# Shaping a minibinder against a Pseudomonas DUF3304 protein

Our target is a DUF3304 domain-containing protein from Pseudomonas. The site is a patch of strands and neighboring loops, where nonpolar side chains and exposed backbone lie among charged residues.

Here is the target: MAADARRKRTWRRRRIALAVLALLLSYATPKIVDLFRTPGAMLTSSNYTDRPILSFWINDFWGGNLAAMSGGGTMCCRRIEGKTVRVSWILSRTGEQLRQGMKKENHELILPLPRRTRSDEFLHVRFLPGNIVELKWSPDLVSPFAPAP

And here is our starting minibinder, 94 residues long: MRYRPVRRADLDDAQRRAYDEFARLLAEHPLSPERLAEAARTGEPVPVDLTQRDATAILKAAARMWRRGIPIAQMELRNTSTQLAVLGHLRDDD

Structure prediction before any mutation:
Amino acid sequence: MAADARRKRTWRRRRIALAVLALLLSYATPKIVDLFRTPGAMLTSSNYTDRPILSFWINDFWGGNLAAMSGGGTMCCRRIEGKTVRVSWILSRTGEQLRQGMKKENHELILPLPRRTRSDEFLHVRFLPGNIVELKWSPDLVSPFAPAP
Amino acid sequence: MRYRPVRRADLDDAQRRAYDEFARLLAEHPLSPERLAEAARTGEPVPVDLTQRDATAILKAAARMWRRGIPIAQMELRNTSTQLAVLGHLRDDD
Repeated sequence: MAADARRKRTWRRRRIALAVLALLLSYATPKIVDLFRTPGAMLTSSNYTDRPILSFWINDFWGGNLAAMSGGGTMCCRRIEGKTVRVSWILSRTGEQLRQGMKKENHELILPLPRRTRSDEFLHVRFLPGNIVELKWSPDLVSPFAPAP
Repeated sequence: MRYRPVRRADLDDAQRRAYDEFARLLAEHPLSPERLAEAARTGEPVPVDLTQRDATAILKAAARMWRRGIPIAQMELRNTSTQLAVLGHLRDDD
């Protein structure tokens, strides 16, 4: 009888402890998950080609348009994750290029996504002649690229 | 309209803190969340002369709001002017 009462009390204490642990885990889990969530990213861009870029995307993240030989806007916000990204862009024409009969061109590349540190909040996208695209992370709007060739 | 303004009263505490930091940074300039919301509605950019440092801080604050689940109109910075563009809804109009 005393052993049975002690066993019931031990079972009750174990069940209460498990319930408290489950409650603590339910409070803590979303906070811990938030700490490990990939932060959002911003896109910033520059166009070193002689053709306007009508639009570009990093995966499904629209990056805007860029005039020939110009910087683009800065776009917020999406998560950009994975080992690779799809870069898609549309080359357009200046008025003179259109008069010369130049056509729009759709381009796509699969590129390695550069390693991102916690301070990196901006993905810089640089378009170079010959359909070359460079990607670098940076903590700010200052270009992380070496001077263009 | 491509942007629907966020009402501070509808935000939870964490969202409200992120929103208030964003609003505080904007107030150092002739900017406010309300002014940016109106710019998004009309499509007219807000002319402002921001340093890269100030623009970076404002963009990071916007990213922190987005991380907290606040709907963010896309913010576009060109030259020395701040322009607002609606991001998520515009992608569907490719």

Every structure and outcome we discuss is a computed prediction, untested by experiment.

At the outset, the binder's third helix lies across the site, with L59 against target M42, T74, F122 and L141. The binder's first strand runs near target M75. Each round applies a few swaps to the best design so far, which we call the baseline.

## Round 1: A62T/W66D

We begin in the third helix. Binder A62 only grazes target C76, while W66 rests on target G40, C77, R78 and R79 and hydrogen-bonds to the backbone of C77.

The pair is predicted to bind about as well as the baseline, which we keep. Aspartate retains only the packing against target C77, but threonine now packs on C76. Perhaps a gain at one position offsets a loss at the other.

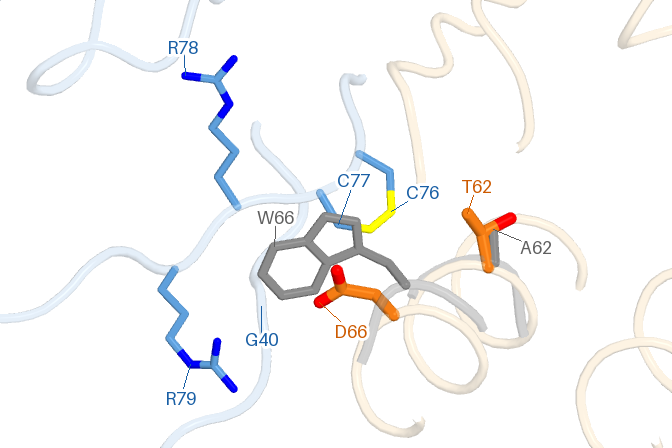
W66D and A62T, with old side chains in gray and new ones in orange, beside target G40, C76, C77, R78 and R79 in blue. Dashes in these pictures mark polar contacts in a single prediction; a bond that most other predictions lack is treated as absent in the text.

## Round 2: P30R/I72F

Both swaps fall in loops. Binder P30 has no lasting contact with the target, and I72 just brushes target C76.

The calculation favors this variant, and it becomes our baseline. Yet the arginine stays clear of the target, and the phenylalanine still only brushes C76. Elsewhere, binder A63 settles on target M42, and binder Q74 gains packing on target F61 and a hydrogen bond to the W62 backbone. Binder R78 loses its bond to the backbone of target N65. A small shift in seating may be responsible, but we cannot assign it to either swap.

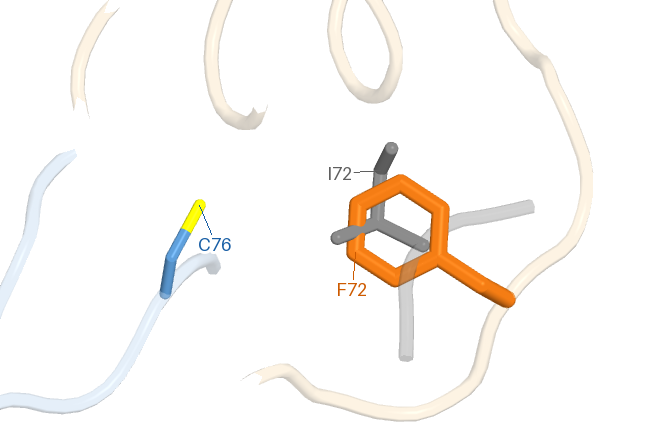
I72F next to target C76.

## Round 3: Q52Y/T56K/W66E/E76W

In the helix, binder Q52 touches target L141, T56 touches target F122 and D140, and W66 covers the patch around target C77. In the strand, binder E76 lies against target M75.

This combination is predicted to bind far more weakly, so we set it aside. The binder can no longer be placed reliably, which leaves no new contacts to read. Changing size or charge at so many contact points probably disrupts the fit.

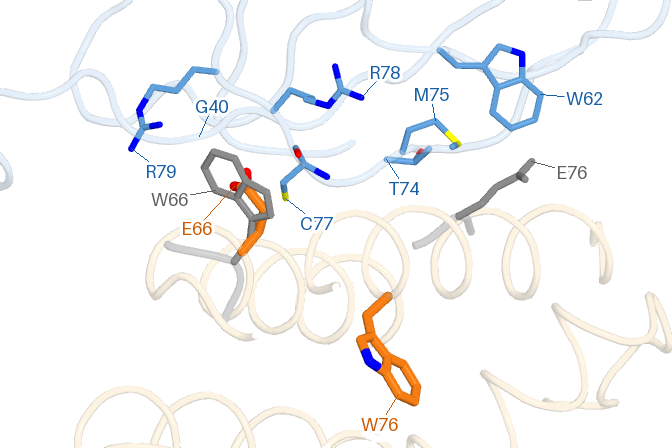
W66E and E76W laid onto the baseline's pose, near target G40, W62, M75 and C77.

## Round 4: D10E/A73Y

Next come two loop residues, binder D10 and A73, neither in steady contact with the target.

The calculation has no real preference, and the baseline stands. Neither new side chain engages the target, which likely explains the tie, although binder R78 recovers its hydrogen bond to the backbone of target N65.

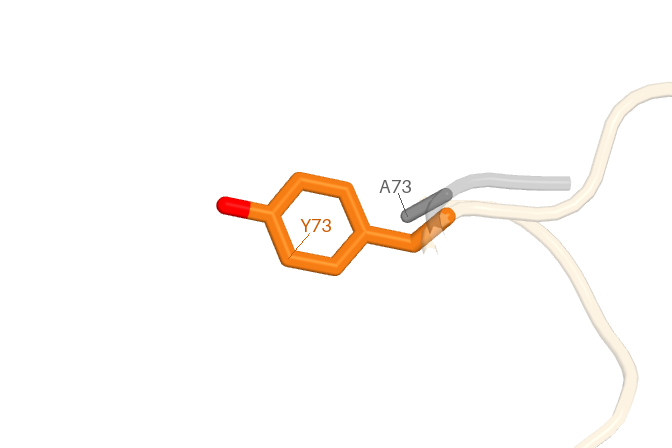
A73Y, with no target residue near enough to draw.

## Round 5: T56H/R78F

Binder T56 sits in the helix against target F122 and D140. Binder R78, in the strand, lightly touches target N65 and G73.

The modelled interface deteriorates sharply, and we keep neither swap. No dependable pose emerges. Histidine may crowd the space that threonine fills, or phenylalanine may suit its polar surroundings poorly.

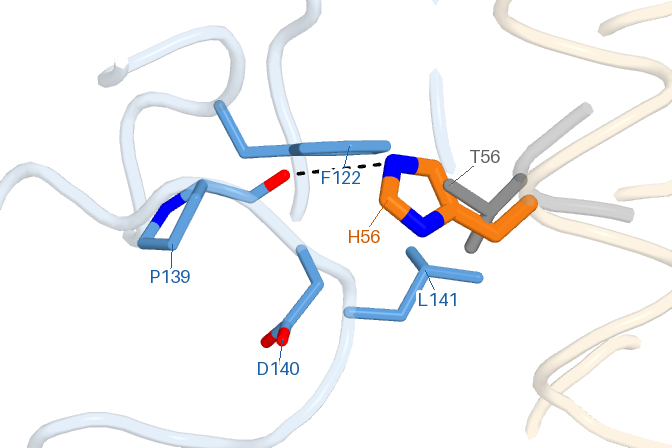
T56H among target F122, P139, D140 and L141.

## Round 6: A73Y/R78Y

Here tyrosine replaces both binder A73, which has no regular partner, and binder R78, at the fringe of target N65 and G73.

The variant is predicted to bind worse and is dropped. Y73 skims target C76, and Y78 makes no steady contact. Binder Q74 loses its hold on target F61 and W62, and binder M75 loses its backbone hydrogen bond with target C76. Since A73Y is tolerated in round 4, suspicion falls on R78Y, which may unsettle the strand.

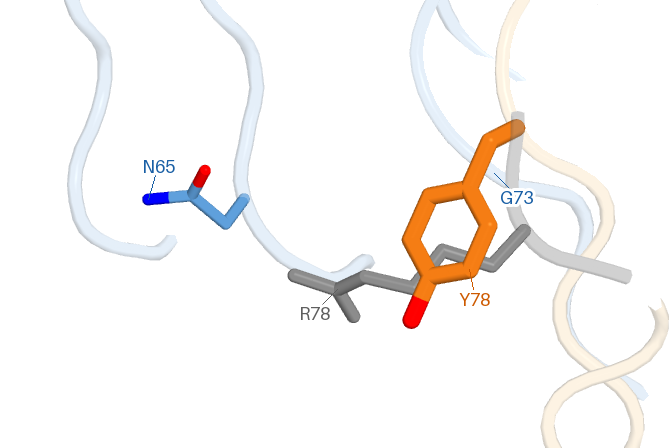
R78Y with target N65 and G73.

## Round 7: W66S/Q74N

Both side chains get smaller. Binder W66 spans target G40 and C77 through R79. Binder Q74, in the loop before the strand, touches target F61 and M75 and bonds to the W62 backbone.

The calculation strongly disfavors the pair, leaving the baseline in place. With the binder's position uncertain, we can only speculate. Round 1 suggests that losing the tryptophan need not be ruinous, so the shorter reach of asparagine may contribute.

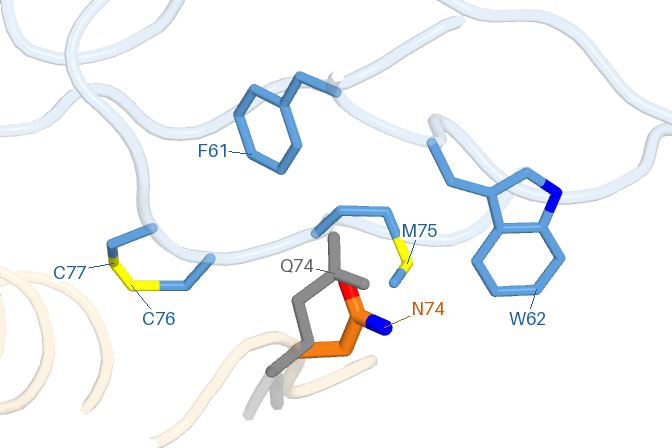
Q74N amid target F61, W62, M75, C76 and C77.

## Round 8: E76D/R78A

Now we trim the strand, where binder E76 leans on target M75 and binder R78 makes glancing contact with target N65 and G73.

Predicted binding is weaker, and we pass over this variant. It has no trustworthy pose. Aspartate is shorter than glutamate and generally less comfortable in a strand, while alanine removes a long, charged side chain. Either could matter.

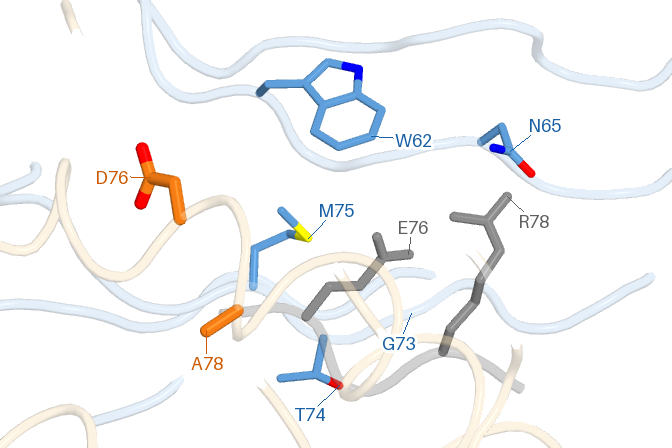
E76D and R78A superimposed on the baseline's pose, with target W62, N65, G73, T74 and M75.

## Round 9: W66Y/M75V

We return to binder W66, on its patch around target C77. The other swap is at binder M75, whose backbone pairs with that of target C76.

The modelled interface comes out about even, so the baseline is unchanged. Tyrosine covers the same residues as tryptophan, bonding to the backbone of target R79 instead of C77, and valine preserves the strand pairing. The backbone of binder A73 gains a bond to target R78, while binder Q74 leaves target F61. Both replacements seem able to do the old jobs.

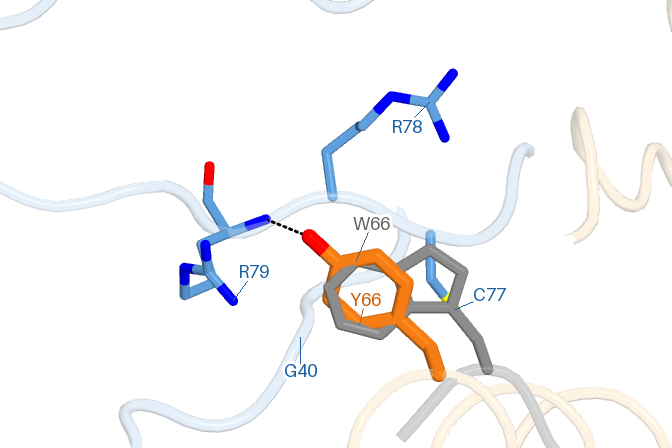
W66Y alongside target G40, C77, R78 and R79.

## Round 10: E76D/L77P

These are neighbors in the strand. Binder E76 contacts target M75, and binder L77 shares a backbone hydrogen bond with target T74.

The swaps are disfavored by the calculation and go no further. The binder finds no reliable placement. Proline lacks the amide hydrogen used in strand pairing, which makes it a plausible cause, but E76D also appears in the setback of round 8.

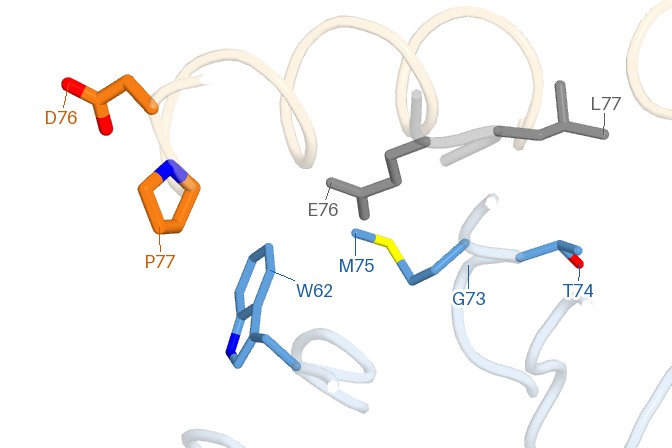
E76D and L77P overlaid on the baseline's pose, by target W62, G73, T74 and M75.

## Round 11: R67E/R78K

One swap reverses a charge and the other conserves it. Binder R67, in the helix, hydrogen-bonds to the backbone of target D34. Binder R78 just reaches target N65 and G73.

This design is predicted to bind far more tightly, and we adopt it as the baseline. E67 forms a salt bridge with target R79 and a hydrogen bond to the G40 backbone, while K78 bonds to target N65. Binder R64 also gains a salt bridge with target E121, though binder Q74 slips off target F61. Placing an acid beside the target's arginines is an appealing explanation, but the lysine may share the credit.

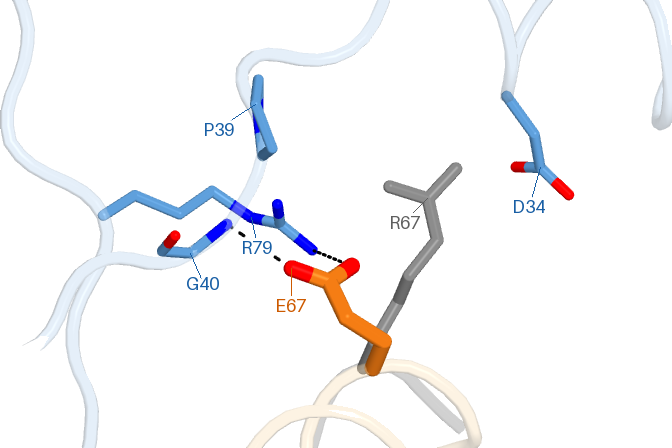
R67E near target D34, P39, G40 and R79.

## Round 12: E76L/L77Y

Back in the strand, binder E76 rests against target M75, and the backbone of L77 pairs with target T74.

We see a large deterioration in the modelled interface, and we discard both swaps. The pose is too uncertain to interpret. Tyrosine may be too bulky here, or the binder may depend on its glutamate, since every variant replacing E76 has fared worse.

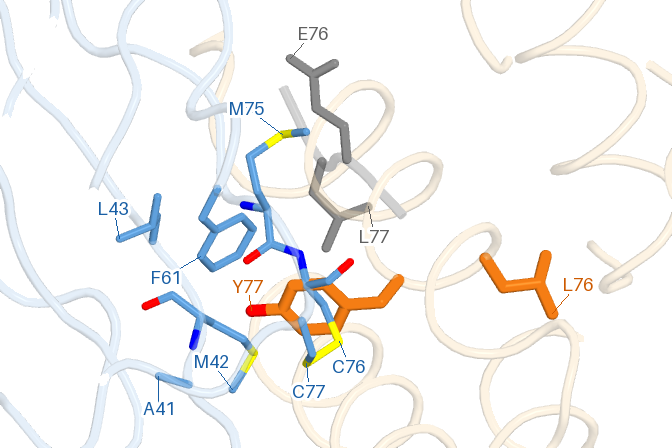
L77Y and E76L placed on the baseline's pose, among target M42, F61, M75 and C76.

## Round 13: K60R/W66Q/Q74W/L90D

Binder K60 packs against target E121 and F122, forms a salt bridge with E121 and bonds to the P139 backbone. Binder W66 covers target G40 and C77 through R79, and Q74 engages target W62 and M75. Binder L90 is a loop residue with no consistent contact.

Together they are predicted to bind far worse, so the baseline holds. R60 keeps the polar links but loses target F122. Q66 contacts only target C77, and W74 packs on target W62 and M75 without the hydrogen bond. Binder T56, A63 and R64 also lose their contacts with target D140, M42 and E121, respectively. The helix appears less well seated, though no single swap can be blamed.

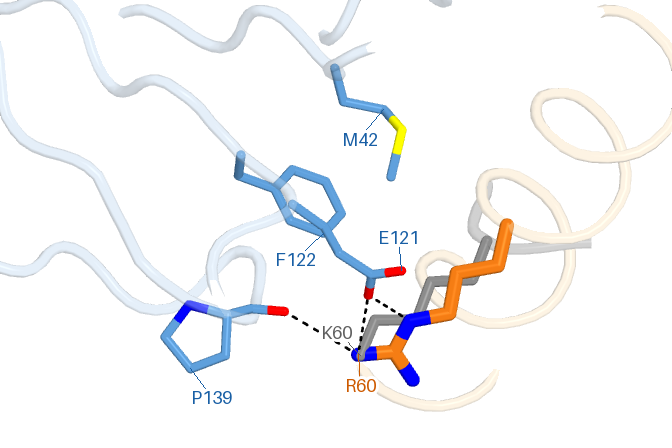
K60R with target M42, E121, F122 and P139.

## Round 14: A62L/R68A/A73Y/H89F

Binder A62 scarcely reaches target C76. Binder R68 in the helix, and A73 and H89 in loops, have no stable partners on the target.

The modelled interface improves, and all four swaps enter the baseline. L62 now packs on target C76, Y73 grazes target R78, and A68 and F89 remain unengaged. Leucine plausibly fills space that alanine leaves open, echoing the threonine in round 1, but its effect is not isolated.

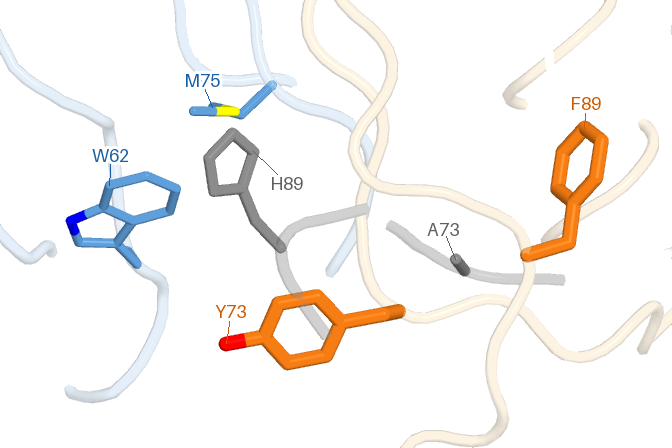
A73Y and H89F, with target W62 and M75.

## Round 15: A55V/E67I/F72M/K78L

In the current baseline, binder E67 forms salt bridges with target R37 and R79 and bonds to the G40 backbone, while F72 packs on target C76. Binder A55 only skims target L141, and K78 now just brushes target N65 and G73.

The calculation heavily disfavors this set, and we leave it behind. No convincing pose remains. Isoleucine cannot form the glutamate's salt bridges, a likely cost, although the other swaps may add to it.

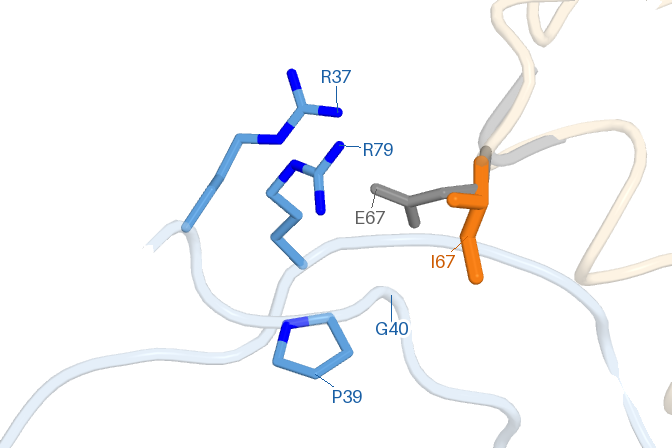
E67I mapped onto the baseline's pose, beside target R37, P39, G40 and R79.

## What this target wants

Our best design is the one from round 14, carrying P30R/A62L/R67E/R68A/I72F/A73Y/R78K/H89F. It is predicted to bind far better than the start, with a confidently modelled interface.

Its sequence is: MRYRPVRRADLDDAQRRAYDEFARLLAEHRLSPERLAEAARTGEPVPVDLTQRDATAILKALARMWEAGIPFYQMELKNTSTQLAVLGFLRDDD

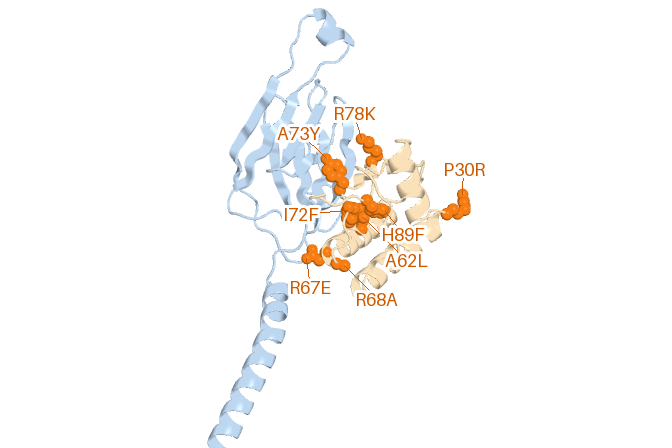
The final complex, with the target in pale blue, the binder in pale orange and side chains that differ from the start as orange spheres.

The predictions favor a helix with a nonpolar center: binder L59 and A63 on target M42, and L62 joining the loop's F72 on target C76. At one end, binder Q52 and T56 meet target L141 and F122, respectively. At position 66, tryptophan or tyrosine covers the patch around target C77, although aspartate is tolerated alongside A62T. Around this center they favor complementary charges, with binder K60 and R64 facing target E121, and binder E67 facing target R37 and R79.

They also favor an intact strand pairing, from binder M75 and L77 to target C76 and T74, accompanied by glutamine at binder position 74, glutamate at 76 and lysine or arginine at 78.

As for what to avoid, the calculation disfavors variants with larger residues at 56, replacements at 74 or 76, proline or tyrosine at 77, or aromatic or nonpolar residues at 78. Those swaps always come with others, so we should read each warning as an inference from a pattern.